Antibody variants against Endonuclease III

The target is Endonuclease III from Xanthobacteraceae: MVTKRAQEICAVLVRLAAPDLSPKQLFDAVRQEFPDATRKEIVRAAFLAVITTADADCNKARKLQSFALAERPVAGTEI

The starting antibody Fv, numbered sequentially along each chain: VH: EVQLVQSGAEVKKPGSSVKVSCKASGYTFNSYSINWVRQAPGQGLEWMGEIYLGVDEEFYAQKFQGRVTITADKSTSTAYMELSSLRSEDTAVYYCARSEVISLENRGLDYWGQGTTVTVSS VL: DIQMTQSPSSLSASVGDRVTITCRISENIDKYLAWYQQKPGKAPKLLIYAADKLEDGVPSRFSGSGSGTDFTLTISSLQPEDFATYYCQHSYGDSATFGQGTKLEIK

Backbone model:
């Protein structure tokens, strides 16, 4: 289910993801626009962005998926 | 024809686990999430979590984090919800319901399974 | 935590009446709200999504309005088959939450 928060972060992720932007740079850029966003919220929005970009831009979708997997909390470390 | 068909009723003892299935048909499975919602007798609806079928990633309500596991089998178009460490207050009807996610609109839970009654008693 | 208050908790009305049910949320959720109808022994049925959009196959006597924190479901001319419990649902952040429900009884 698409939440208001996830849609907002998703739009920023789709706009900012680029081949030359590192996962850390992308994460920091999202935190600059959403200072109170949790890692869980950002990861959820990133997976949503993968789903919505997969047909139109597979390089961007791959980048967003790699980002989401890299930022996904390890079990029991969620904050 | 969209259908969500759930597994049958279960009677469980406290401390055990239950796993409910939800078989989907009649639509593009990967364009939706499957949500799990429960309803205790005489009570309201309670969202438990969801799985994004396009990426096979799940998210849980904080209340259920650590006790609920949501999975899916894309080859059979079936989602599963497992609730562990059952207590009497987990007695409820458990529903699966889908939500369209690919349009980025809040489309709500547009189709629901028939519900699965889980009774937890000593 | 986001609080949601649905009111009234129950009401009784006659066929042909206009009824309104309200849902108030503690934070701005834009139009990320849905309304459901549930009859005894049945799964909920989606009526309204995105606050004011009518789901296909739902009678036009149902309408939704609101944005932000205050939302209303209206039934313009109550029919005997509208006896049910009604729920609002918001989605915000990591979770989705249902209101506590409004039981509508038809005289």
């Amino acid at each position: 289910m698409v939440t208001k928060r996830a849609q907002e972060i998703c739009a920023v992720l789709v706009r900012l993801a680029a081949p030359d932007l590192s996962p850390k740079q992308l994460f920091d850029a999202v935190r600059q626009e959403f200072p109170d966003a949790t890692r869980k919220e950002i990861v959820r929005a990133a997976f949503l962005a993968v789903i919505t970009t997969a047909d139109a831009d597979c390089n961007k979708a791959r980048k967003l998926q790699s980002f989401a997997l890299a930022e996904r909390p390890v079990a029991g470390t969620e904050i | 024809e969209v259908q969500l068909v759930q597994s049958g009723a279960e009677v469980k003892k406290p401390g055990s686990s239950v796993k409910v299935s939800c078989k989907a048909s009649g639509y593009t499975f990967n364009s939706y999430s499957i949500n799990w919602v429960r309803q205790a007798p005489g009570q309201g609806l309670e969202w438990m979590g969801e799985i994004y079928l396009g990426v096979d990633e799940e998210f849980y309500a904080q209340k259920f984090q650590g006790r609920v596991t949501i999975t899916a089998d894309k080859s059979t178009s079936t989602a599963y919800m497992e609730l562990s460490s059952l207590r009497s207050e987990d007695t409820a009807v458990y529903y699966c319901a889908r939500s369209e996610v690919i349009s980025l609109e809040n489309r709500g839970l547009d189709y629901w399974g028939q519900g699965t009654t889980v009774t937890v008693s000593s | 935590d986001i609080q949601m208050t649905q009111s009234p908790s129950s009401l009784s009305a006659s066929v042909g009446d206009r009824v309104t049910i309200t849902c108030r949320i503690s934070e701005n959720i834009d139009k990320y709200l849905a309304w459901y109808q549930q009859k005894p022994g049945k799964a909920p049925k989606l009526l309204i999504y995105a606050a004011d959009k009518l789901e296909d196959g739902v009678p036009s006597r149902f309408s939704g309005s609101g944005s932000g924190t205050d939302f209303t479901l209206t039934i313009s001319s109550l029919q005997p088959e509208d006896f049910a419990t009604y729920y609002c649902q918001h989605s915000y952040g990591d979770s989705a939450t249902f209101g506590q429900g409004t039981k509508l009884e038809i005289k």

All structures and binding effects described here are predicted by computation, not measured in a laboratory.

Q: What does light-chain D94E, in CDR-L3, do to the starting design?

A: The ranking is about the same, so the starting design remains the running best. Like Asp94, Glu94 hydrogen-bonds through its backbone to the target's Arg44. The longer side chain also hydrogen-bonds to target Thr38 and packs against Lys40 and Glu41. Repulsion from that glutamate may cancel the gains.

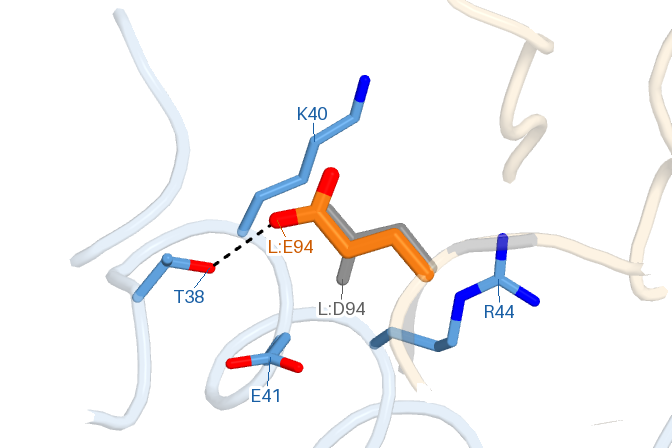
Light-chain D94E near target Thr38, Lys40, Glu41 and Arg44, with the old side chain gray, the new one orange and target residues blue. Only one of the repeated predictions is pictured each time, with dashes for its possible hydrogen bonds; only those that persist from model to model count as bonds in the text.

Q: How does heavy-chain E105F, in CDR-H3, fare?

A: It ranks lower and is dropped. Glu105 only grazes the target's Val2, and the variant cannot be placed reliably on the target, so the contacts offer no explanation.

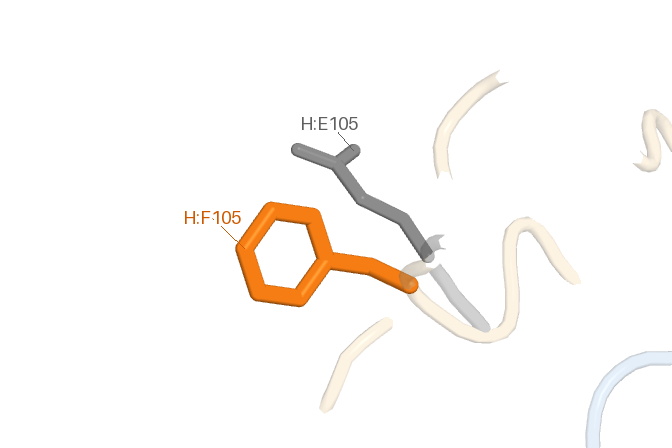
Heavy-chain E105F laid onto the earlier pose, with no target residue near enough to draw.

Q: What follows from heavy-chain S33K/F59W, in CDR-H1 and CDR-H2?

A: The variant ranks lower and is discarded. Ser33 hydrogen-bonds to the backbone of target Met1, and Phe59 rests against target Lys40 and Arg44. Either larger replacement could crowd its site, but no dependable pose emerges to tell.

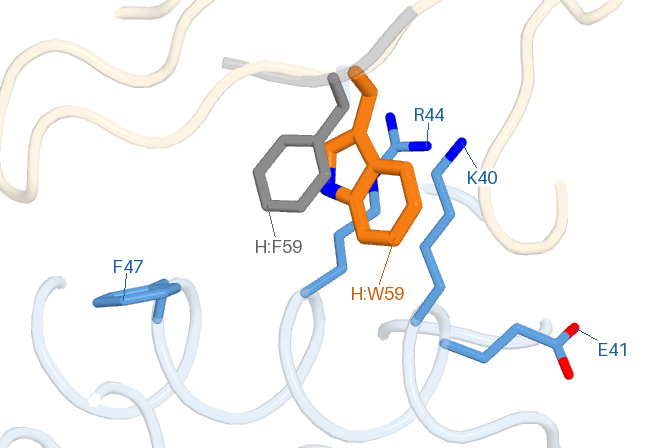
Heavy-chain F59W laid onto the earlier pose, near target Lys40, Glu41, Arg44 and Phe47.

Q: What happens with heavy-chain G54R, in CDR-H2?

A: The modelled interface improves, making this the running best. Gly54 hardly reaches the target's Ile51. Arg54 packs against it and forms a salt bridge with target Asp55. Arginine seems well suited here, with a hydrocarbon stem for the nonpolar residue and a positive tip for the acid.

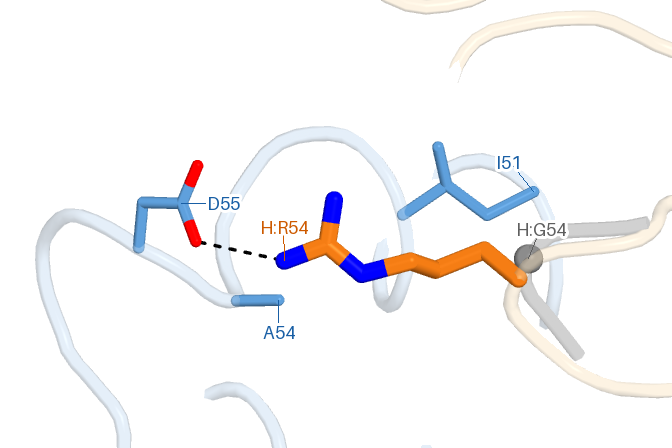
Heavy-chain G54R with target Ile51, Ala54 and Asp55.

Q: How does nearby heavy-chain E57Q compare?

A: It ranks higher and is carried forward. Gln57 still lies against the target's Phe47, while a hydrogen bond replaces the salt bridge to target Arg72. The backbone of heavy-chain Glu58 also gains a hydrogen bond to that arginine. A neutral amide may be easier to bury beside an aromatic ring than a charged group.

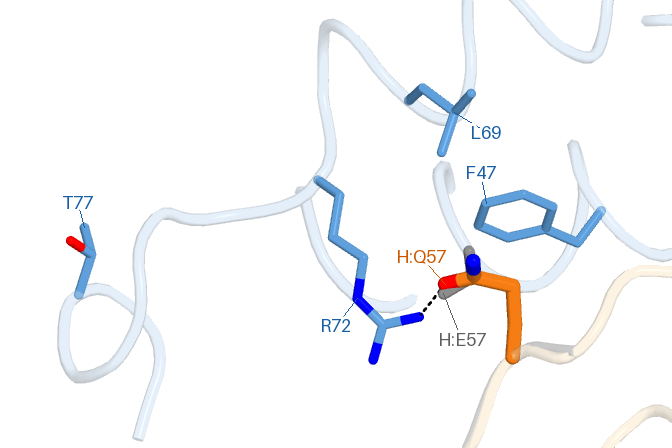
Heavy-chain E57Q with target Phe47, Leu69, Arg72 and Thr77.

Q: What is the effect of heavy-chain E105Y/light-chain S95T, in CDR-H3 and CDR-L3?

A: The modelled interface deteriorates, and neither mutation is kept. Tyr105 finds no lasting contact, and Thr95, like the serine, only brushes target Thr3. Elsewhere, heavy-chain Val101 and Leu104 and light-chain Tyr92 lose packing on target Val2, Cys10 and Arg5, respectively. The cost may be indirect, through shifted loops.

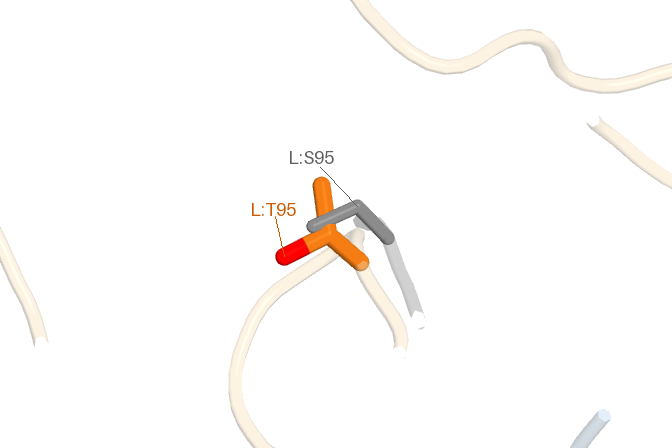
Light-chain S95T, with no target residue near enough to draw.

Q: Where does heavy-chain Y52F/V101I, in CDR-H2 and CDR-H3, rank?

A: It ranks higher and becomes the running best. Phe52 gives up the tyrosine's hydrogen bonds to target Arg44 and the Met1 backbone, but keeps its packing on Arg44, Leu48 and Ile51 and adds Phe47. Ile101 stays on target Met1 and Val2 while losing Ile51. A nonpolar ring plausibly suits this largely hydrophobic helix face, though the two mutations cannot be credited separately.

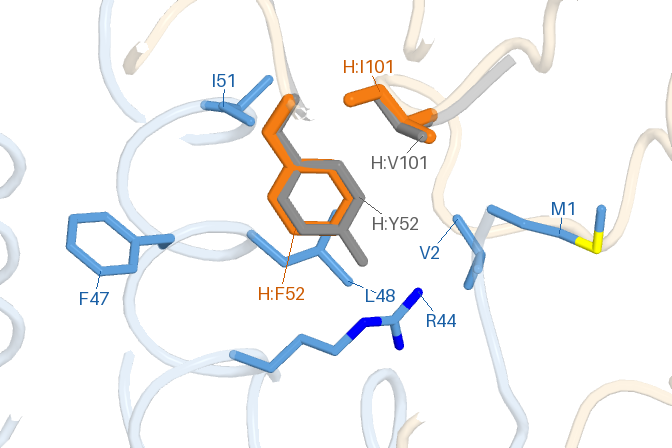
Heavy-chain Y52F/V101I with target Met1, Val2, Arg44, Phe47, Leu48 and Ile51.

Q: What does heavy-chain E50Q, in CDR-H2, do?

A: The modelled interface deteriorates sharply, so Glu50 stays. Gln50 keeps the hydrogen bond to the target's Met1 backbone but no longer packs on that residue, and the salt bridge to target Arg44 becomes a neutral hydrogen bond. Light-chain Asp94 also loses a salt bridge to target Lys40. Charge appears to matter here in a way it does not at heavy-chain position 57.

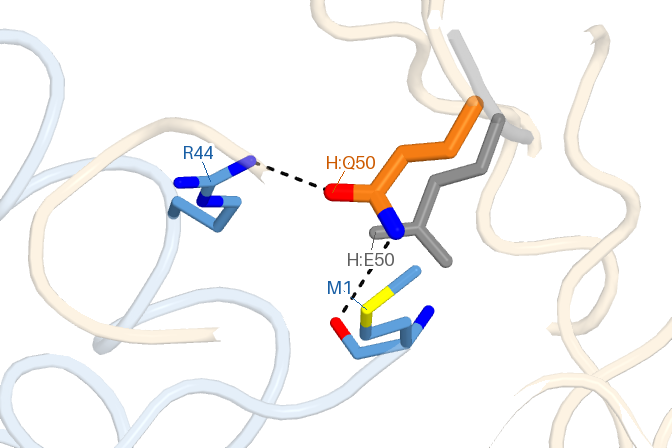
Heavy-chain E50Q with target Met1 and Arg44.

Q: How does light-chain D94F fare?

A: It ranks far lower and is rejected. In the running best, Asp94 packs against target Lys40 and Glu41 and pairs with the lysine's charge. The variant has no trustworthy pose. Since glutamate is tolerated here, a bulky, uncharged ring is probably a poor match for these charged surroundings.

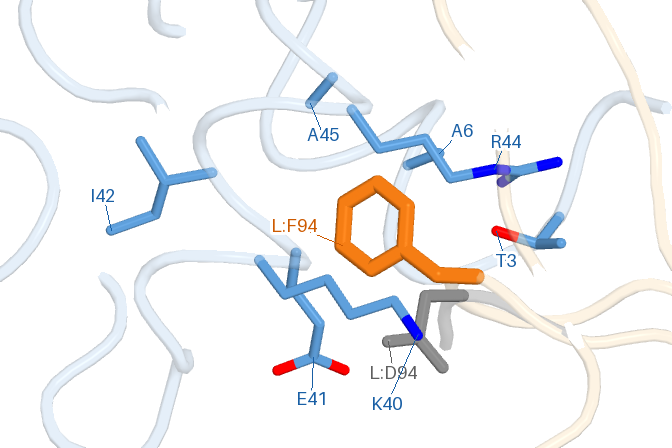
Light-chain D94F laid onto the earlier pose, near target Thr3, Ala6, Lys40, Glu41, Ile42, Arg44 and Ala45.

Q: What comes of light-chain D30E, in CDR-L1?

A: The ranking hardly moves, and Asp30 is retained. Glu30 keeps the packing on target Lys4 and adds a salt bridge to it, but also approaches the negative charge of target Glu8. Attraction and repulsion may roughly balance.

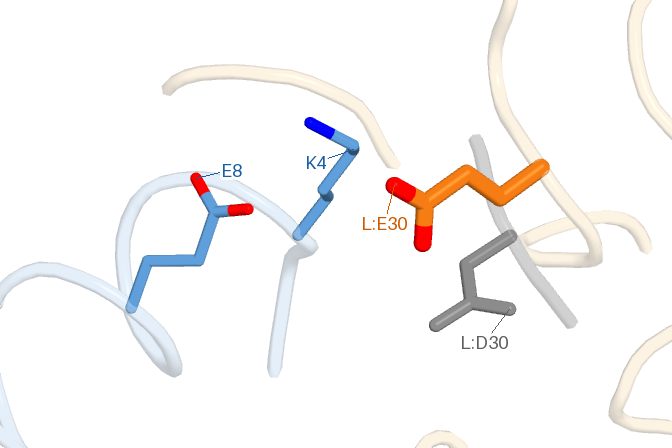
Light-chain D30E with target Lys4 and Glu8.

Q: What about light-chain Y32H, in the same loop?

A: This variant is about level with the running best, which stands. Tyr32 covers target Val2, Thr3 and Lys4. The smaller His32 packs only on Lys4, but hydrogen-bonds to its backbone and to target Gln7. Polar contacts seem to compensate for the lost packing.

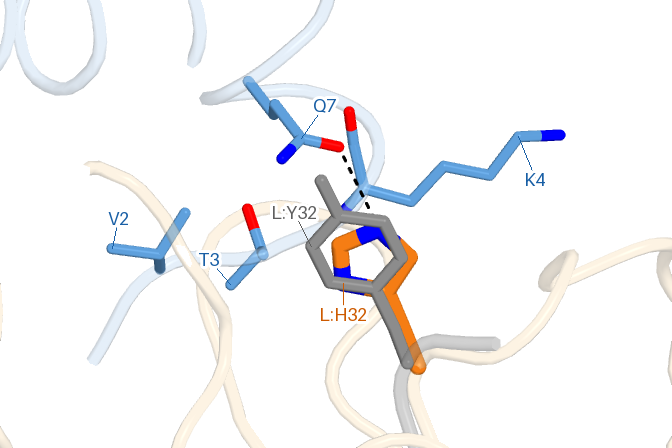
Light-chain Y32H with target Val2, Thr3, Lys4 and Gln7.

Q: How does heavy-chain F52D/light-chain Y32F compare?

A: It ranks much lower and is set aside. With no reliable pose, the cause is uncertain. Asp52 would put a small, charged group where a ring covers target Arg44, Phe47, Leu48 and Ile51. That looks more disruptive than removing the hydroxyl from Tyr32, but neither change is tested alone.

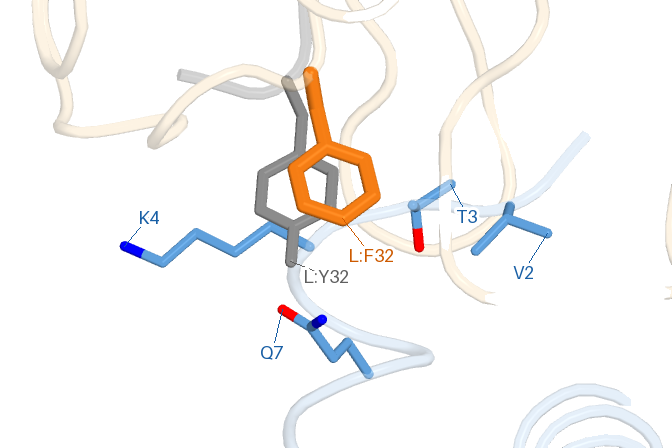
Light-chain Y32F with target Val2, Thr3, Lys4 and Gln7.

Q: What does heavy-chain E105M do?

A: The modelled interface is essentially unchanged, and the mutation is not adopted. Met105, like the glutamate, only skims target Val2. The position appears to tolerate a flexible, uncharged side chain, although both variants with an aromatic ring here rank lower.

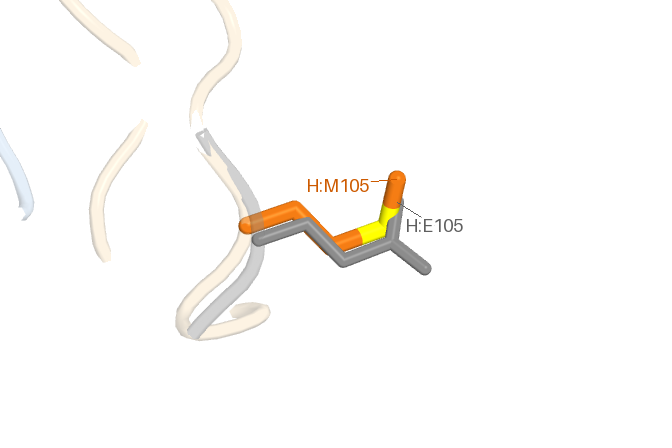
Heavy-chain E105M, with no target residue near enough to draw.

Q: What happens with heavy-chain I102V/light-chain L33F, in CDR-H3 and CDR-L1?

A: The modelled interface improves, and both mutations join the running best. Their own contacts do not explain it: Ile102 packs on target Ile51, Val102 merely brushes Ile51 and Thr52, and light-chain residue 33 has no stable target contact either way. However, light-chain Ser91 gains a hydrogen bond to the target's Val2 backbone as heavy-chain Asn106 loses one, and light-chain Tyr92 pairs backbone to backbone with target Lys4 and Arg5. One or both mutations may help CDR-L3 settle against the target's N-terminal segment.

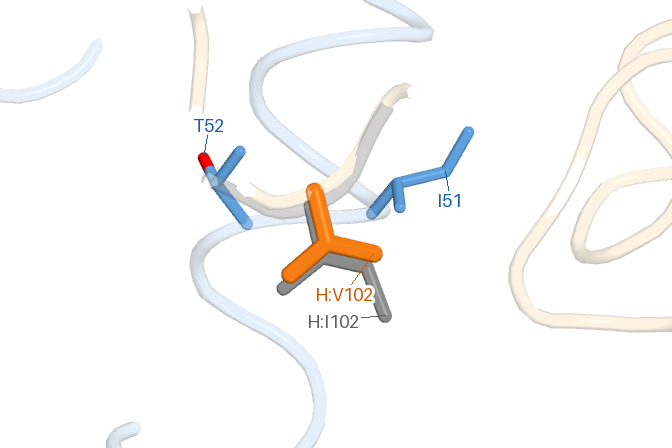
Heavy-chain I102V with target Ile51 and Thr52.

Q: Where does heavy-chain G108D/light-chain Y32Q, in CDR-H3 and CDR-L1, rank?

A: It ranks lower and is not kept. Asp108, like the glycine, scarcely meets target Met1. Gln32 hydrogen-bonds to the target's Lys4 backbone and packs on Thr3 and Lys4, but loses the tyrosine's contacts with Val2 and Gln7. Heavy-chain Glu50 also loses packing on target Met1. Histidine is tolerated at light-chain position 32 despite reduced packing, so the new aspartate may well contribute to the decline.

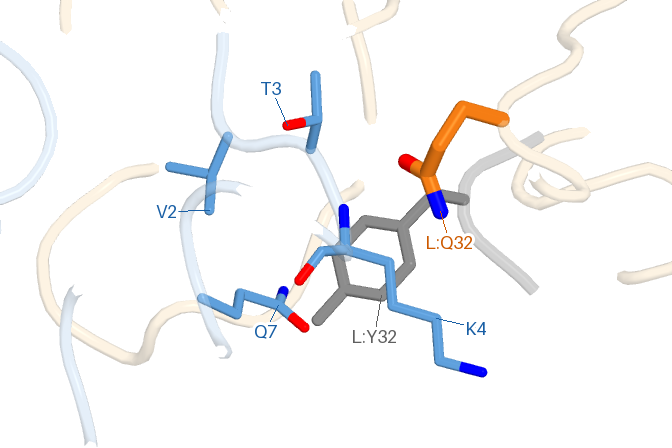
Light-chain Y32Q with target Val2, Thr3, Lys4 and Gln7.

Q: What follows from heavy-chain Q57L/light-chain I29V, in CDR-H2 and CDR-L1?

A: The modelled interface deteriorates markedly, leaving the running best in place. Gln57 packs on target Phe47 and hydrogen-bonds to Arg72, whereas Leu57 lies against target Lys40, Val43, Arg44 and Pro73. Light-chain residue 29 stays marginal to target Lys4. Heavy-chain Glu50 loses its salt bridge to target Arg44, and heavy-chain Phe52 and Arg54 come off target Ile51. Losing the polar anchor at position 57 may let the binder slide, though I29V could also play a part.

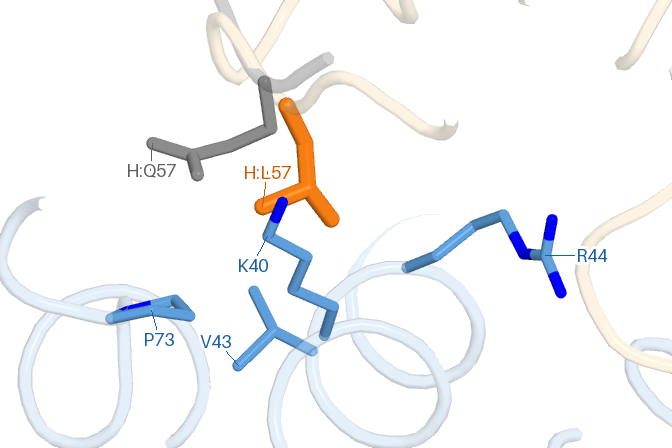
Heavy-chain Q57L with target Lys40, Val43, Arg44 and Pro73, the old binder laid onto the new pose.

Q: How does heavy-chain F59Y fare?

A: It ranks far lower, so Phe59 stays. Both rings pack on target Arg44, and the added hydroxyl finds no hydrogen-bond partner on the target. Backbone hydrogen bonds disappear between heavy-chain Glu58 and target Arg72, heavy-chain Tyr60 and target Lys40, and light-chain Tyr92 and target Lys4. The site may be too tight for a larger ring, which would also fit the earlier variant containing tryptophan.

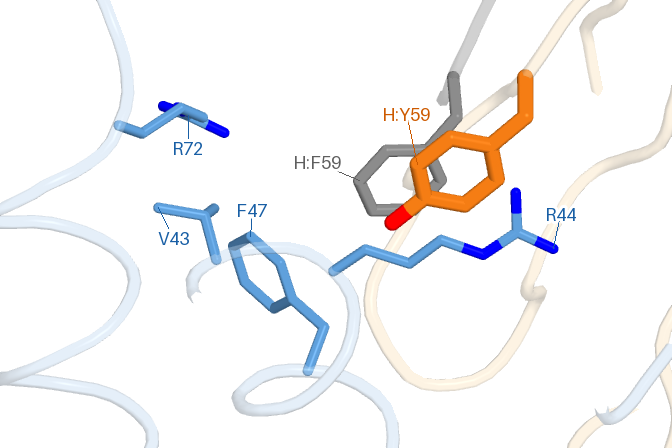
Heavy-chain F59Y with target Val43, Arg44, Phe47 and Arg72.

Q: What is the effect of heavy-chain R54V/light-chain N28W, in CDR-H2 and CDR-L1?

A: The variant ranks much lower and is dropped. Valine cannot reproduce the salt bridge from Arg54 to target Asp55, and a bulky tryptophan might disturb the backbone hydrogen bond from Asn28 to target Lys4. No convincing pose is found, so their separate effects are unknown.

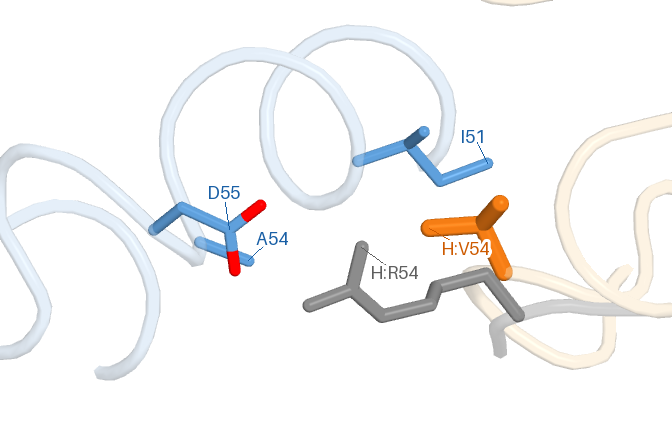
Heavy-chain R54V laid onto the earlier pose, near target Ile51, Ala54 and Asp55.

The best design overall carries heavy-chain Y52F/G54R/E57Q/V101I/I102V and light-chain L33F. It ranks far higher than the start, and its interface is predicted with confidence.

Its sequence is: VH: EVQLVQSGAEVKKPGSSVKVSCKASGYTFNSYSINWVRQAPGQGLEWMGEIFLRVDQEFYAQKFQGRVTITADKSTSTAYMELSSLRSEDTAVYYCARSEIVSLENRGLDYWGQGTTVTVSS VL: DIQMTQSPSSLSASVGDRVTITCRISENIDKYFAWYQQKPGKAPKLLIYAADKLEDGVPSRFSGSGSGTDFTLTISSLQPEDFATYYCQHSYGDSATFGQGTKLEIK

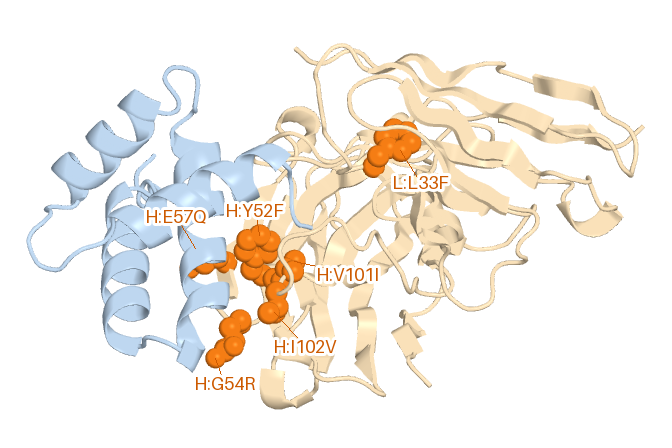
The final complex, with the target pale blue, the binder pale orange and the side chains that differ from the start as orange spheres.

At the target's N-terminal segment, Met1 to Arg5, the predictions favor close packing and backbone hydrogen bonds. Heavy-chain Ser33, Glu50 and Ile101 engage Met1, while light-chain Ser91 and Tyr92 bond to the following backbone. Light-chain position 32 accepts tyrosine or histidine.

On the target helix bearing Phe47, Leu48 and Ile51, they favor nonpolar side chains, as at heavy-chain Phe52, Val55 and Leu104. Around that patch, they favor an acid at heavy-chain 50 for target Arg44, arginine at heavy-chain 54 for target Asp55, neutral glutamine at heavy-chain 57 for target Arg72, and an acid at light-chain 94 near target Lys40.

The clearest things to avoid are neutralizing heavy-chain Glu50, adding a hydroxyl to heavy-chain Phe59, and placing a bulky ring at light-chain 94 or heavy-chain 105. Aspartate at heavy-chain 52, valine at 54 and leucine at 57 also look unfavorable, though each appears only alongside another mutation. Longer acids that approach target Glu8 or Glu41 bring no predicted gain.